The target is the KEOPS complex Pcc1-like subunit from Halobacteria.

Target sequence: MFPSTVHLAFEYADAERAALIERSVSQEVGEINGDRSRTTIERDDTTVEVSIEADDLVALRAGLNTWCTLLDVAERCSAR

Starting minibinder sequence: PKKYGYDLSEKTYRDLARSEERVHEKFAPAFREIVEKYPKKLAGASSDEDKIKTLRKAFRAARAAMQ

Co-folded model of the target and the binder:
Amino acid sequence: MFPSTVHLAFEYADAERAALIERSVSQEVGEINGDRSRTTIERDDTTVEVSIEADDLVALRAGLNTWCTLLDVAERCSAR
Amino acid sequence: PKKYGYDLSEKTYRDLARSEERVHEKFAPAFREIVEKYPKKLAGASSDEDKIKTLRKAFRAARAAMQ
Repeated sequence: MFPSTVHLAFEYADAERAALIERSVSQEVGEINGDRSRTTIERDDTTVEVSIEADDLVALRAGLNTWCTLLDVAERCSAR
Repeated sequence: PKKYGYDLSEKTYRDLARSEERVHEKFAPAFREIVEKYPKKLAGASSDEDKIKTLRKAFRAARAAMQ
């Protein structure tokens, strides 16, 4: 068993921005999830939570790189 | 975060965090173009749906640059 779960929390200044970011990245879940990893995205007010469960470390690293990059893009693009 | 009967080591966590940093550095020119171009397009969007469409285009550009 090659189990790993990572939970990421992204904080935003207000709930409207958090909701936009959550909605945007959530639409990518089906495009990014593979047989070896599963991603759940949730929001609690101003916090967007991204949970990645992967069957092995390679899959976990790939998922982490992808989601952190997408969140970074969303943050930078929506800040201005 | 949940652990399914196993733990991420501090080294593994650092390696994962460093992987995010390396992706940024490796594709910095493309990433810079994305973060300069798309905020202007987002600011011009009239609805949340248009904003989401614009962000998804930025996501696709970023994913393409990562490959």

All structures and binding outcomes here are predictions, with no experimental measurements behind them.

## Round 1: E20P, H24W, R56S, A62L

With E20P, H24W, R56S and A62L, the variant ranks far worse than the start, which remains the working design. Beforehand, binder Arg56 in helix 2 forms a salt bridge with target Glu28 and hydrogen-bonds to the target's Gln27 backbone, while binder Glu20 in helix 1 rests against target Cys68. The variant cannot be placed reliably. Losing the arginine, putting proline in a helix and enlarging positions 24 and 62 could each contribute.

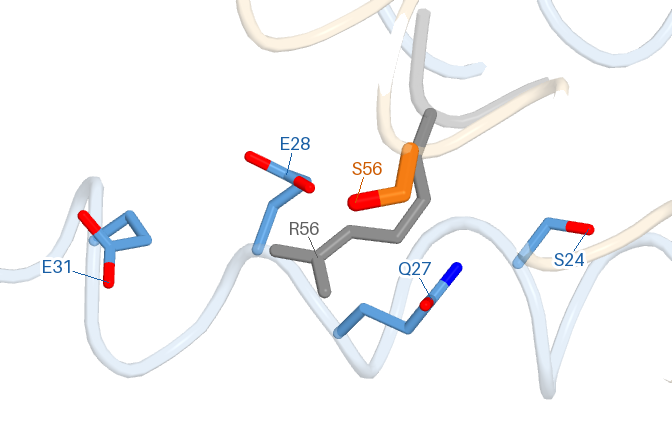
R56S with target Ser24, Gln27, Glu28 and Glu31; in close-ups the old side chain is gray, the new one orange and target residues blue. Only one of the repeated predictions is pictured each time, with dashes for its possible hydrogen bonds; a bond that most other predictions lack is treated as absent in the text.

## Round 2: D15E

D15E, in helix 1, leaves the ranking about the same and is not kept. Binder Asp15 only grazes target Arg61, and glutamate makes no consistent contact, so this position seems to contribute little with either acid.

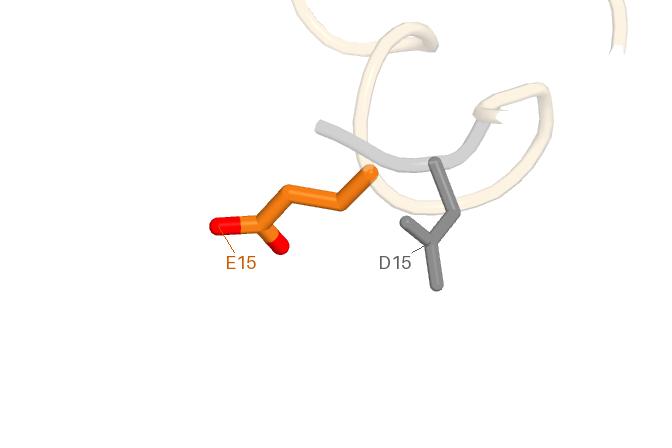
D15E, with the old binder superimposed on the new pose and no target residue near enough to draw.

## Round 3: S19Q

The helix 1 change S19Q ranks about level with the working design and is set aside. Serine and glutamine both lie against target Arg61 and hydrogen-bond to it, so the longer polar side chain appears to do the same job.

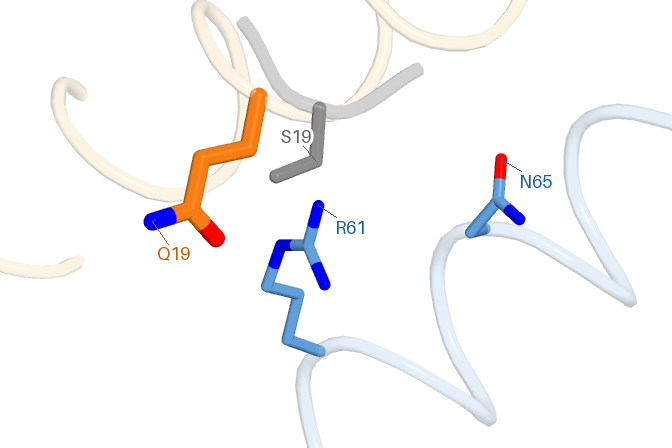
S19Q with target Arg61 and Asn65.

## Round 4: A58E

The A58E variant is expected to be a much weaker binder and is dropped. Binder Ala58, in helix 2, lightly touches target Val73 and Cys77, and no dependable complex is predicted with glutamate. A larger, charged group probably cannot be accommodated against this nonpolar patch.

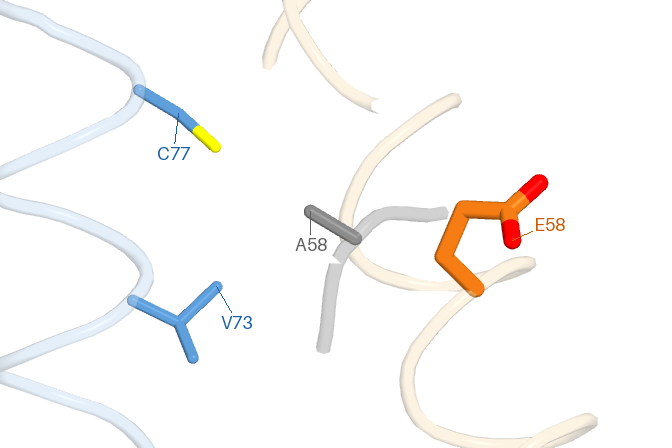
A58E with target Val73 and Cys77.

## Round 5: K3L

K3L, in the binder's N-terminal strand, ranks far better and becomes the working design. Lysine has no lasting target contact, whereas leucine packs against target Leu8. Binder Pro1 now meets target Phe10, and binder Lys2 and Tyr4 form backbone hydrogen bonds with target Ala9 and His7, respectively. The hydrophobic side chain plausibly helps the two strands pair edge to edge. The gain comes even though binder Phe31 loses contact with target Asp72, Val73 and Arg76.

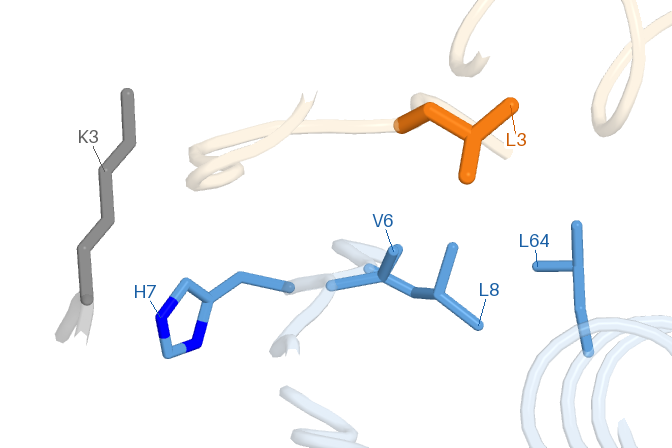
K3L with target Val6, His7, Leu8 and Leu64, the old binder superimposed on the new pose.

## Round 6: Y6P

Y6P makes little difference to the ranking and is not adopted. Both residues only brush the target strand near Thr5 and His7, so the ring apparently has little packing to lose. Elsewhere, binder Tyr4 gains a hydrogen bond to target Glu49, and binder Leu8 reaches target Ser4.

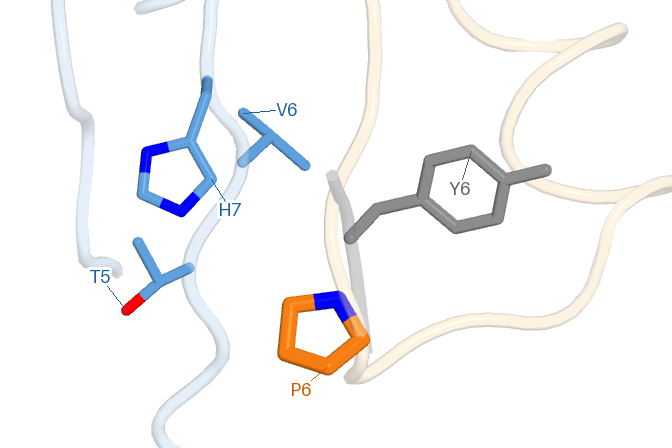
Y6P with target Thr5, Val6 and His7.

## Round 7: L42F

L42F, in helix 1, ranks worse, and the working design stands. Leucine contacts target Ser78, and phenylalanine adds target Cys77. However, binder Tyr38 loses target Cys77, binder Phe31 loses target Thr69, and target Leu20 exchanges binder Lys51 for Asp48 and Ile52. Binder Asp48 also approaches the like-charged target Glu16. These shifts may cost more than the ring adds.

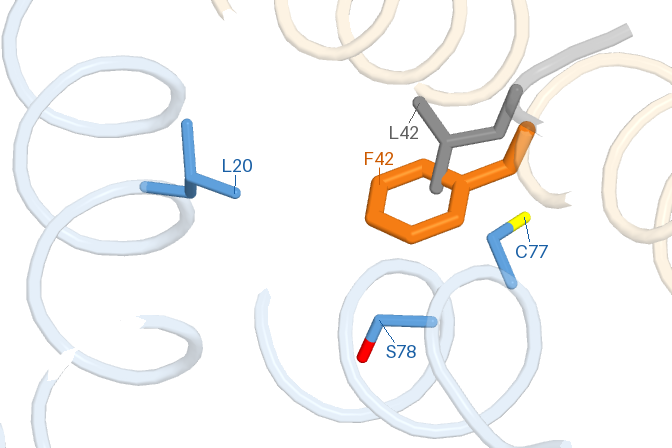
L42F with target Leu20, Cys77 and Ser78.

## Round 8: Y4T, H24K, R32D, L42F

The variant combining Y4T, H24K, R32D and L42F is expected to be a stronger binder, and all four changes are carried forward. Binder Thr4, a residue type well suited to strands, gives up tyrosine's packing but keeps the backbone pairing with target His7 and adds a hydrogen bond to that backbone. In helix 1, Asp32 forms a salt bridge with target Arg76, where arginine had no stable partner. Binder Phe42 reaches target Leu20 as well as Ser78, while binder Lys24 loses histidine's marginal contacts.

Binder Leu3 no longer packs against target Leu8. No single change can be credited, although the result for L42F alone suggests that the benefit depends on the others.

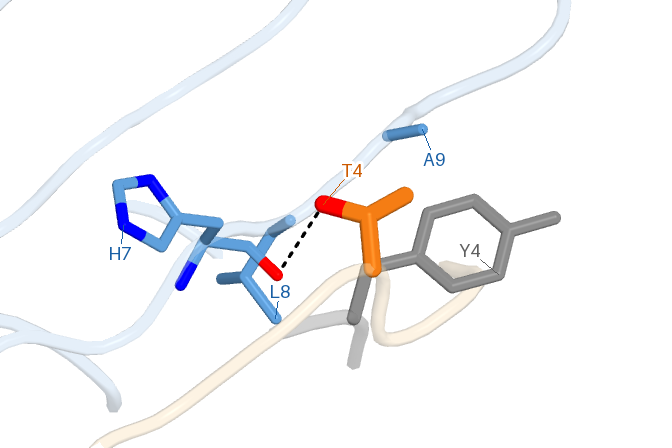
Y4T with target His7, Leu8 and Ala9.

## Round 9: Y38V

Y38V, in helix 1, ranks far worse and is discarded. Valine still touches target Cys77, as tyrosine does, so the direct contact does not explain the drop. Binder Pro39 loses target Cys77 and binder Ile52 loses target Ser24, while binder Leu55 gains target Ala74 and Cys77. The large ring may support the arrangement of the binder's helices.

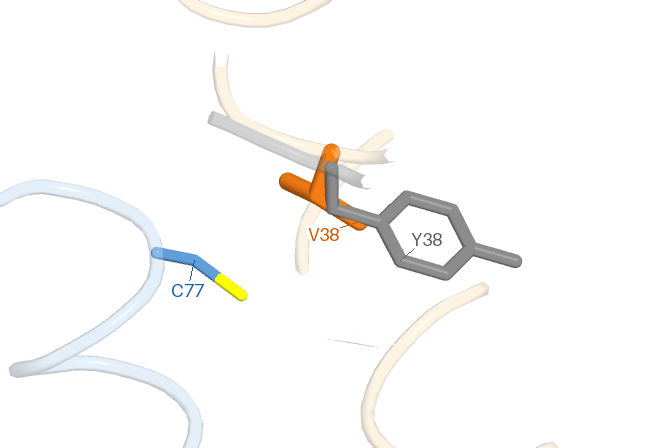
Y38V with target Cys77.

## Round 10: K51Q

With K51Q, the design is expected to be a much weaker binder, so lysine stays. Binder Lys51, in helix 2, lies against target Leu20, presumably through its long aliphatic stem. The glutamine variant has no reliable placement, an effect larger than this contact readily explains.

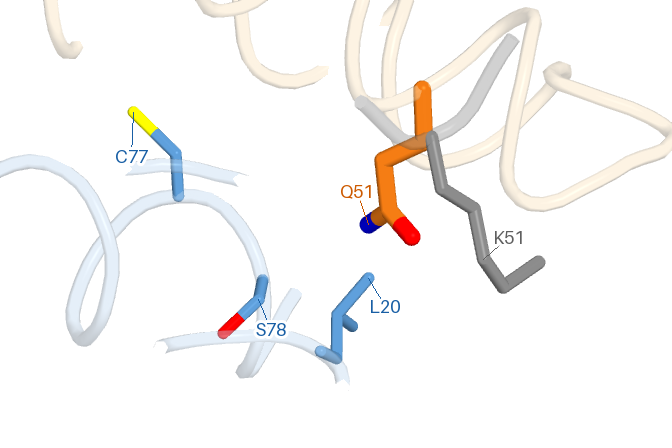
K51Q with target Leu20, Cys77 and Ser78.

## Round 11: F31Y

F31Y ranks worse and is not kept. In helix 1, phenylalanine sits against target Thr69, whereas tyrosine contacts target Asp72 and Val73 and hydrogen-bonds to the aspartate. The new bond may not repay the cost of stripping water from these polar groups and leaving the threonine.

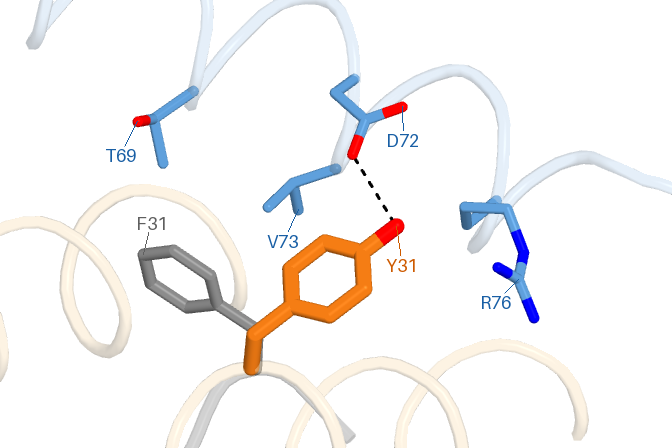
F31Y with target Thr69, Asp72, Val73 and Arg76.

## Round 12: K2R, L16R, F31W, L55F

Together, K2R, L16R, F31W and L55F rank far worse, and none is retained. In the working design, Lys2 pairs by its backbone with target Ala9, and Leu16 nestles against target Leu57, Leu60 and Arg61. Binder Phe31 and Leu55 contact target Thr69 and Ser24, respectively. No trustworthy complex emerges for the variant. Arginine at 16 would bring positive charge to a hydrophobic patch beside another arginine, and the bulkier residues at 31 and 55 may crowd the interface, but these effects cannot be separated.

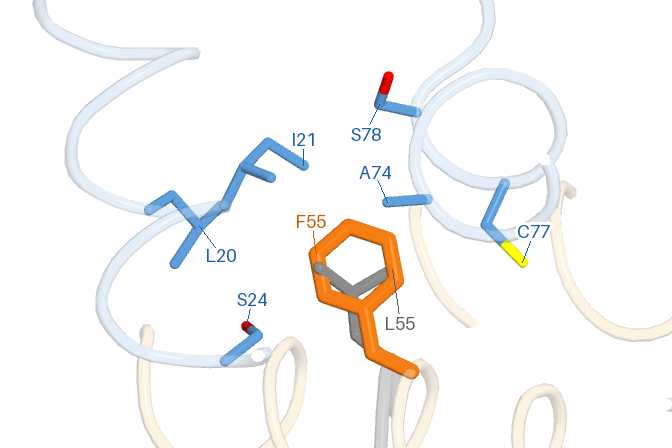
L55F with target Leu20, Ile21, Ser24, Ala74, Cys77 and Ser78.

## Round 13: R63D

The R63D variant is expected to be a far weaker binder and is rejected. Arg63 extends from helix 2 to target Ile32 and Leu70, while the short aspartate holds no contact and may be repelled by nearby target Glu28. The binder's N-terminal segment also shifts, with Gly5, Tyr6 and Asp7 losing contacts to target His7, Val6 and Ser4. New packing elsewhere evidently fails to compensate.

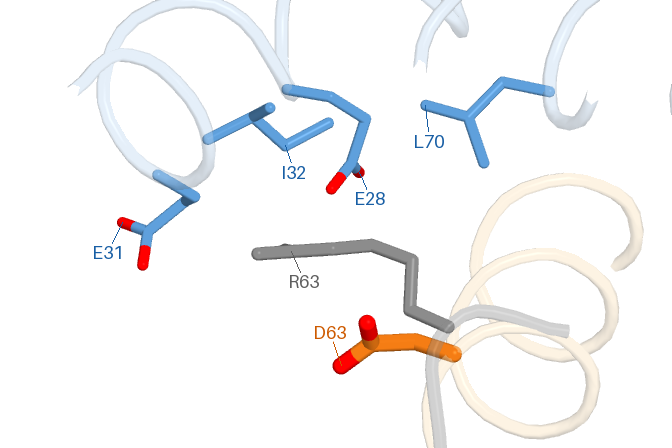
R63D with target Glu28, Glu31, Ile32 and Leu70.

## Round 14: P1F

P1F, at the binder's N-terminus, ranks worse, leaving proline in place. Proline touches target Phe10, and phenylalanine additionally reaches target Leu8 and Cys68. The contacts do not account for the decline, but they show that broader packing need not improve the ranking.

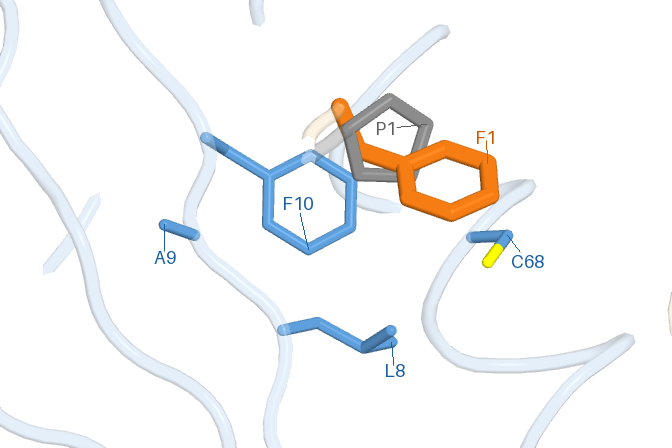
P1F with target Leu8, Ala9, Phe10 and Cys68.

## Round 15: P39G

P39G ranks better and joins the working design. Proline packs against target Cys77, whereas glycine only skims target Cys77 and Arg80. Binder Leu55 gains target Ala74, while binder Tyr38, Phe59 and Asp7 lose packing against target Cys77, Val73 and Thr5, respectively. The contacts offer no clear reason for the gain. Proline cannot donate a helical backbone hydrogen bond, so its removal may relax helix 1.

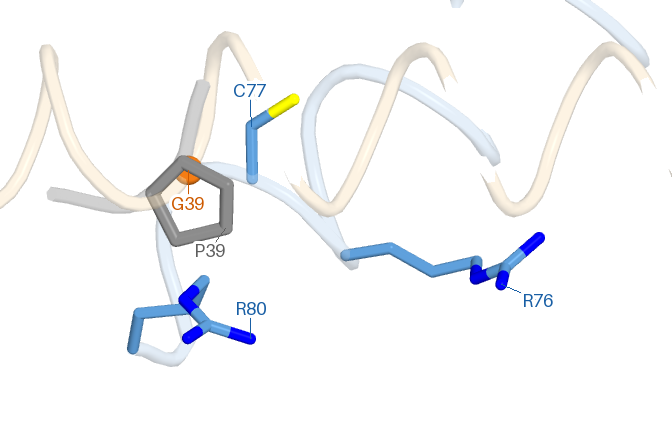
P39G with target Arg76, Cys77 and Arg80.

## Round 16: Y6P

Applied to the current working design, Y6P again ranks about the same and is left out. Tyrosine here packs against target Val6, while proline only grazes target Thr5. Binder Thr4 and Gly5 lose hydrogen bonds to target His7, but binder Leu3 gains target Val6, Leu8 and Leu64, which may offset the losses.

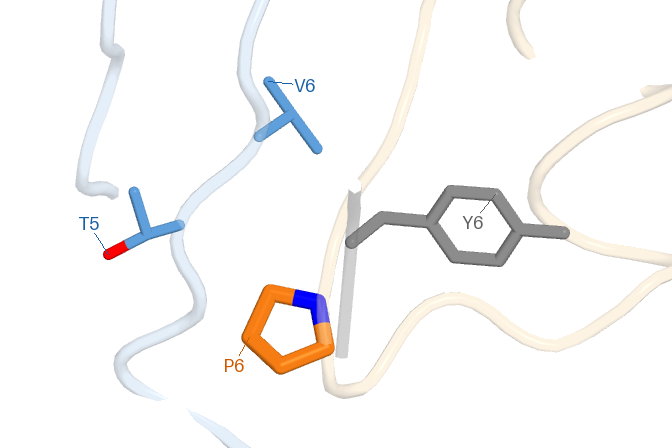
Y6P with target Thr5 and Val6.

## Round 17: G39Y

The G39Y variant is expected to be a comparable binder, and glycine stays. Tyrosine turns glancing contacts with target Cys77 and Arg80 into fuller packing, and binder Val35 also reaches that cysteine. A tie between such different residues fits the inference that the absence of proline matters more here than size.

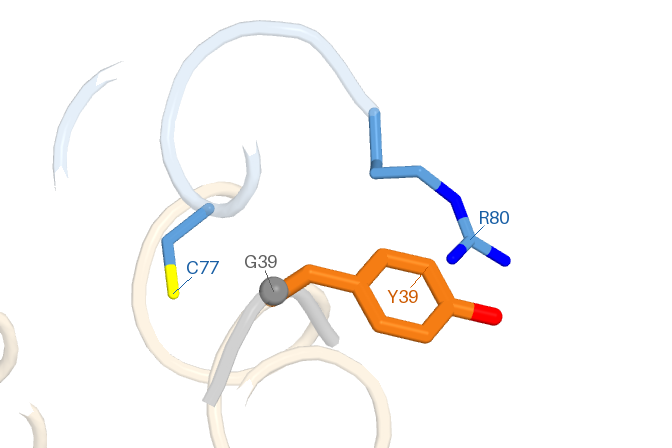
G39Y with target Cys77 and Arg80.

## Round 18: F42M

F42M leaves the ranking essentially unchanged and is not taken forward. Methionine preserves the contacts with target Cys77 and Ser78 but lacks the ring's contact with target Leu20. A flexible hydrophobic side chain seems adequate in this setting.

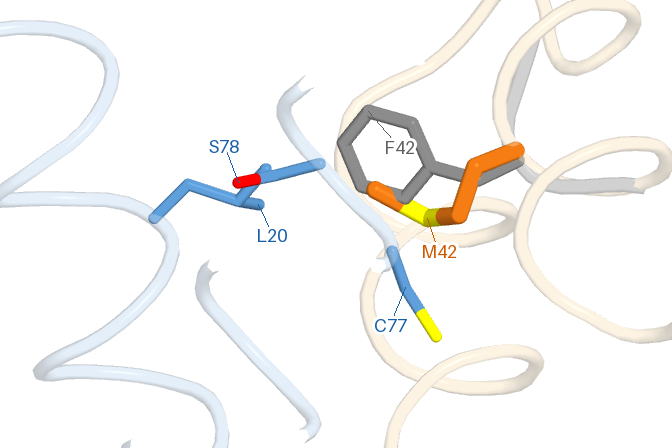
F42M with target Leu20, Cys77 and Ser78.

## Round 19: F31Y

F31Y, now alongside binder Gly39, ranks about even with the working design, which keeps phenylalanine. Both rings rest against target Thr69. In round 11 tyrosine leaves that residue and ranks worse, so its effect appears to depend on the surrounding helix.

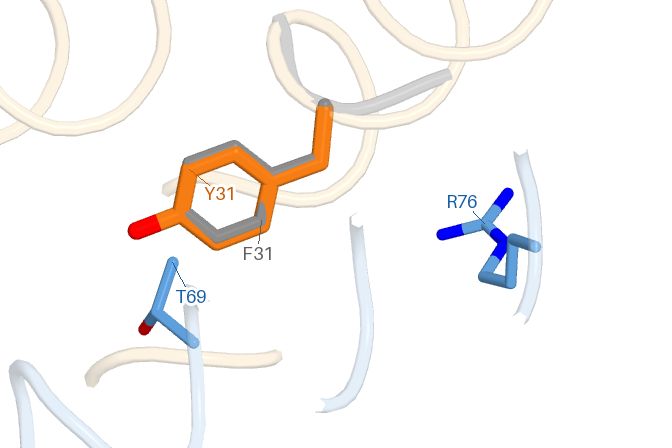
F31Y with target Thr69 and Arg76.

## The best design and what the predictions favor

The best design is that of round 15. It carries K3L, Y4T, H24K, R32D, P39G and L42F, ranks far better than the start and has a confidently predicted interface.

Final sequence: PKLTGYDLSEKTYRDLARSEERVKEKFAPAFDEIVEKYGKKFAGASSDEDKIKTLRKAFRAARAAMQ

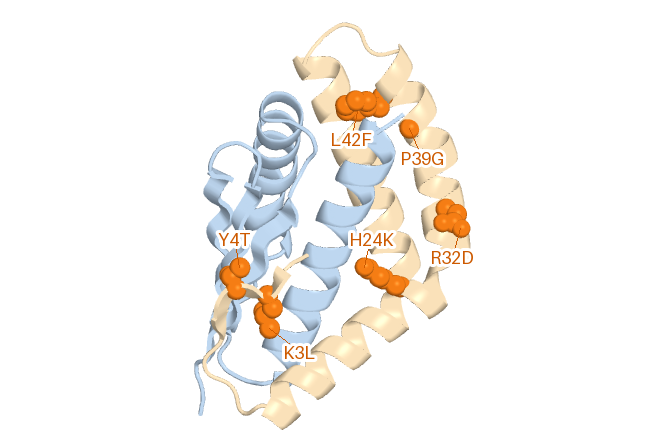
The final complex, with the target pale blue, the binder pale orange and side chains that differ from the start as orange spheres.

The predictions favor a binder whose N-terminal segment pairs along the target backbone from Thr5 to Ala9, with leucine rather than lysine at position 3. On helix 1, the best design sets hydrophobic Leu16 against target Leu57 and Leu60, aromatic Phe31 against target Thr69, and acidic Asp32 and Glu36 opposite target Arg76 and Arg80. Glycine or tyrosine suits position 39, and phenylalanine or methionine suits position 42 in this background.

On helix 2, Lys51, Ile52, Leu55 and Phe59 supply largely nonpolar packing over target Leu20, Ser24, Val25, Leu70 and Ala74. Binder Asp48 and Arg56 complement the charges of target Arg23 and Glu28, and the binder's long Arg63 reaches target Ile32 and Leu70. Several of these roles rest on modelled contacts without an isolating change.

The predictions disfavor acidic residues at binder positions 58 and 63, valine at 38, glutamine at 51, proline at 39 and phenylalanine at 1. Added bulk or an extra hydrogen bond does not by itself promise a better ranking.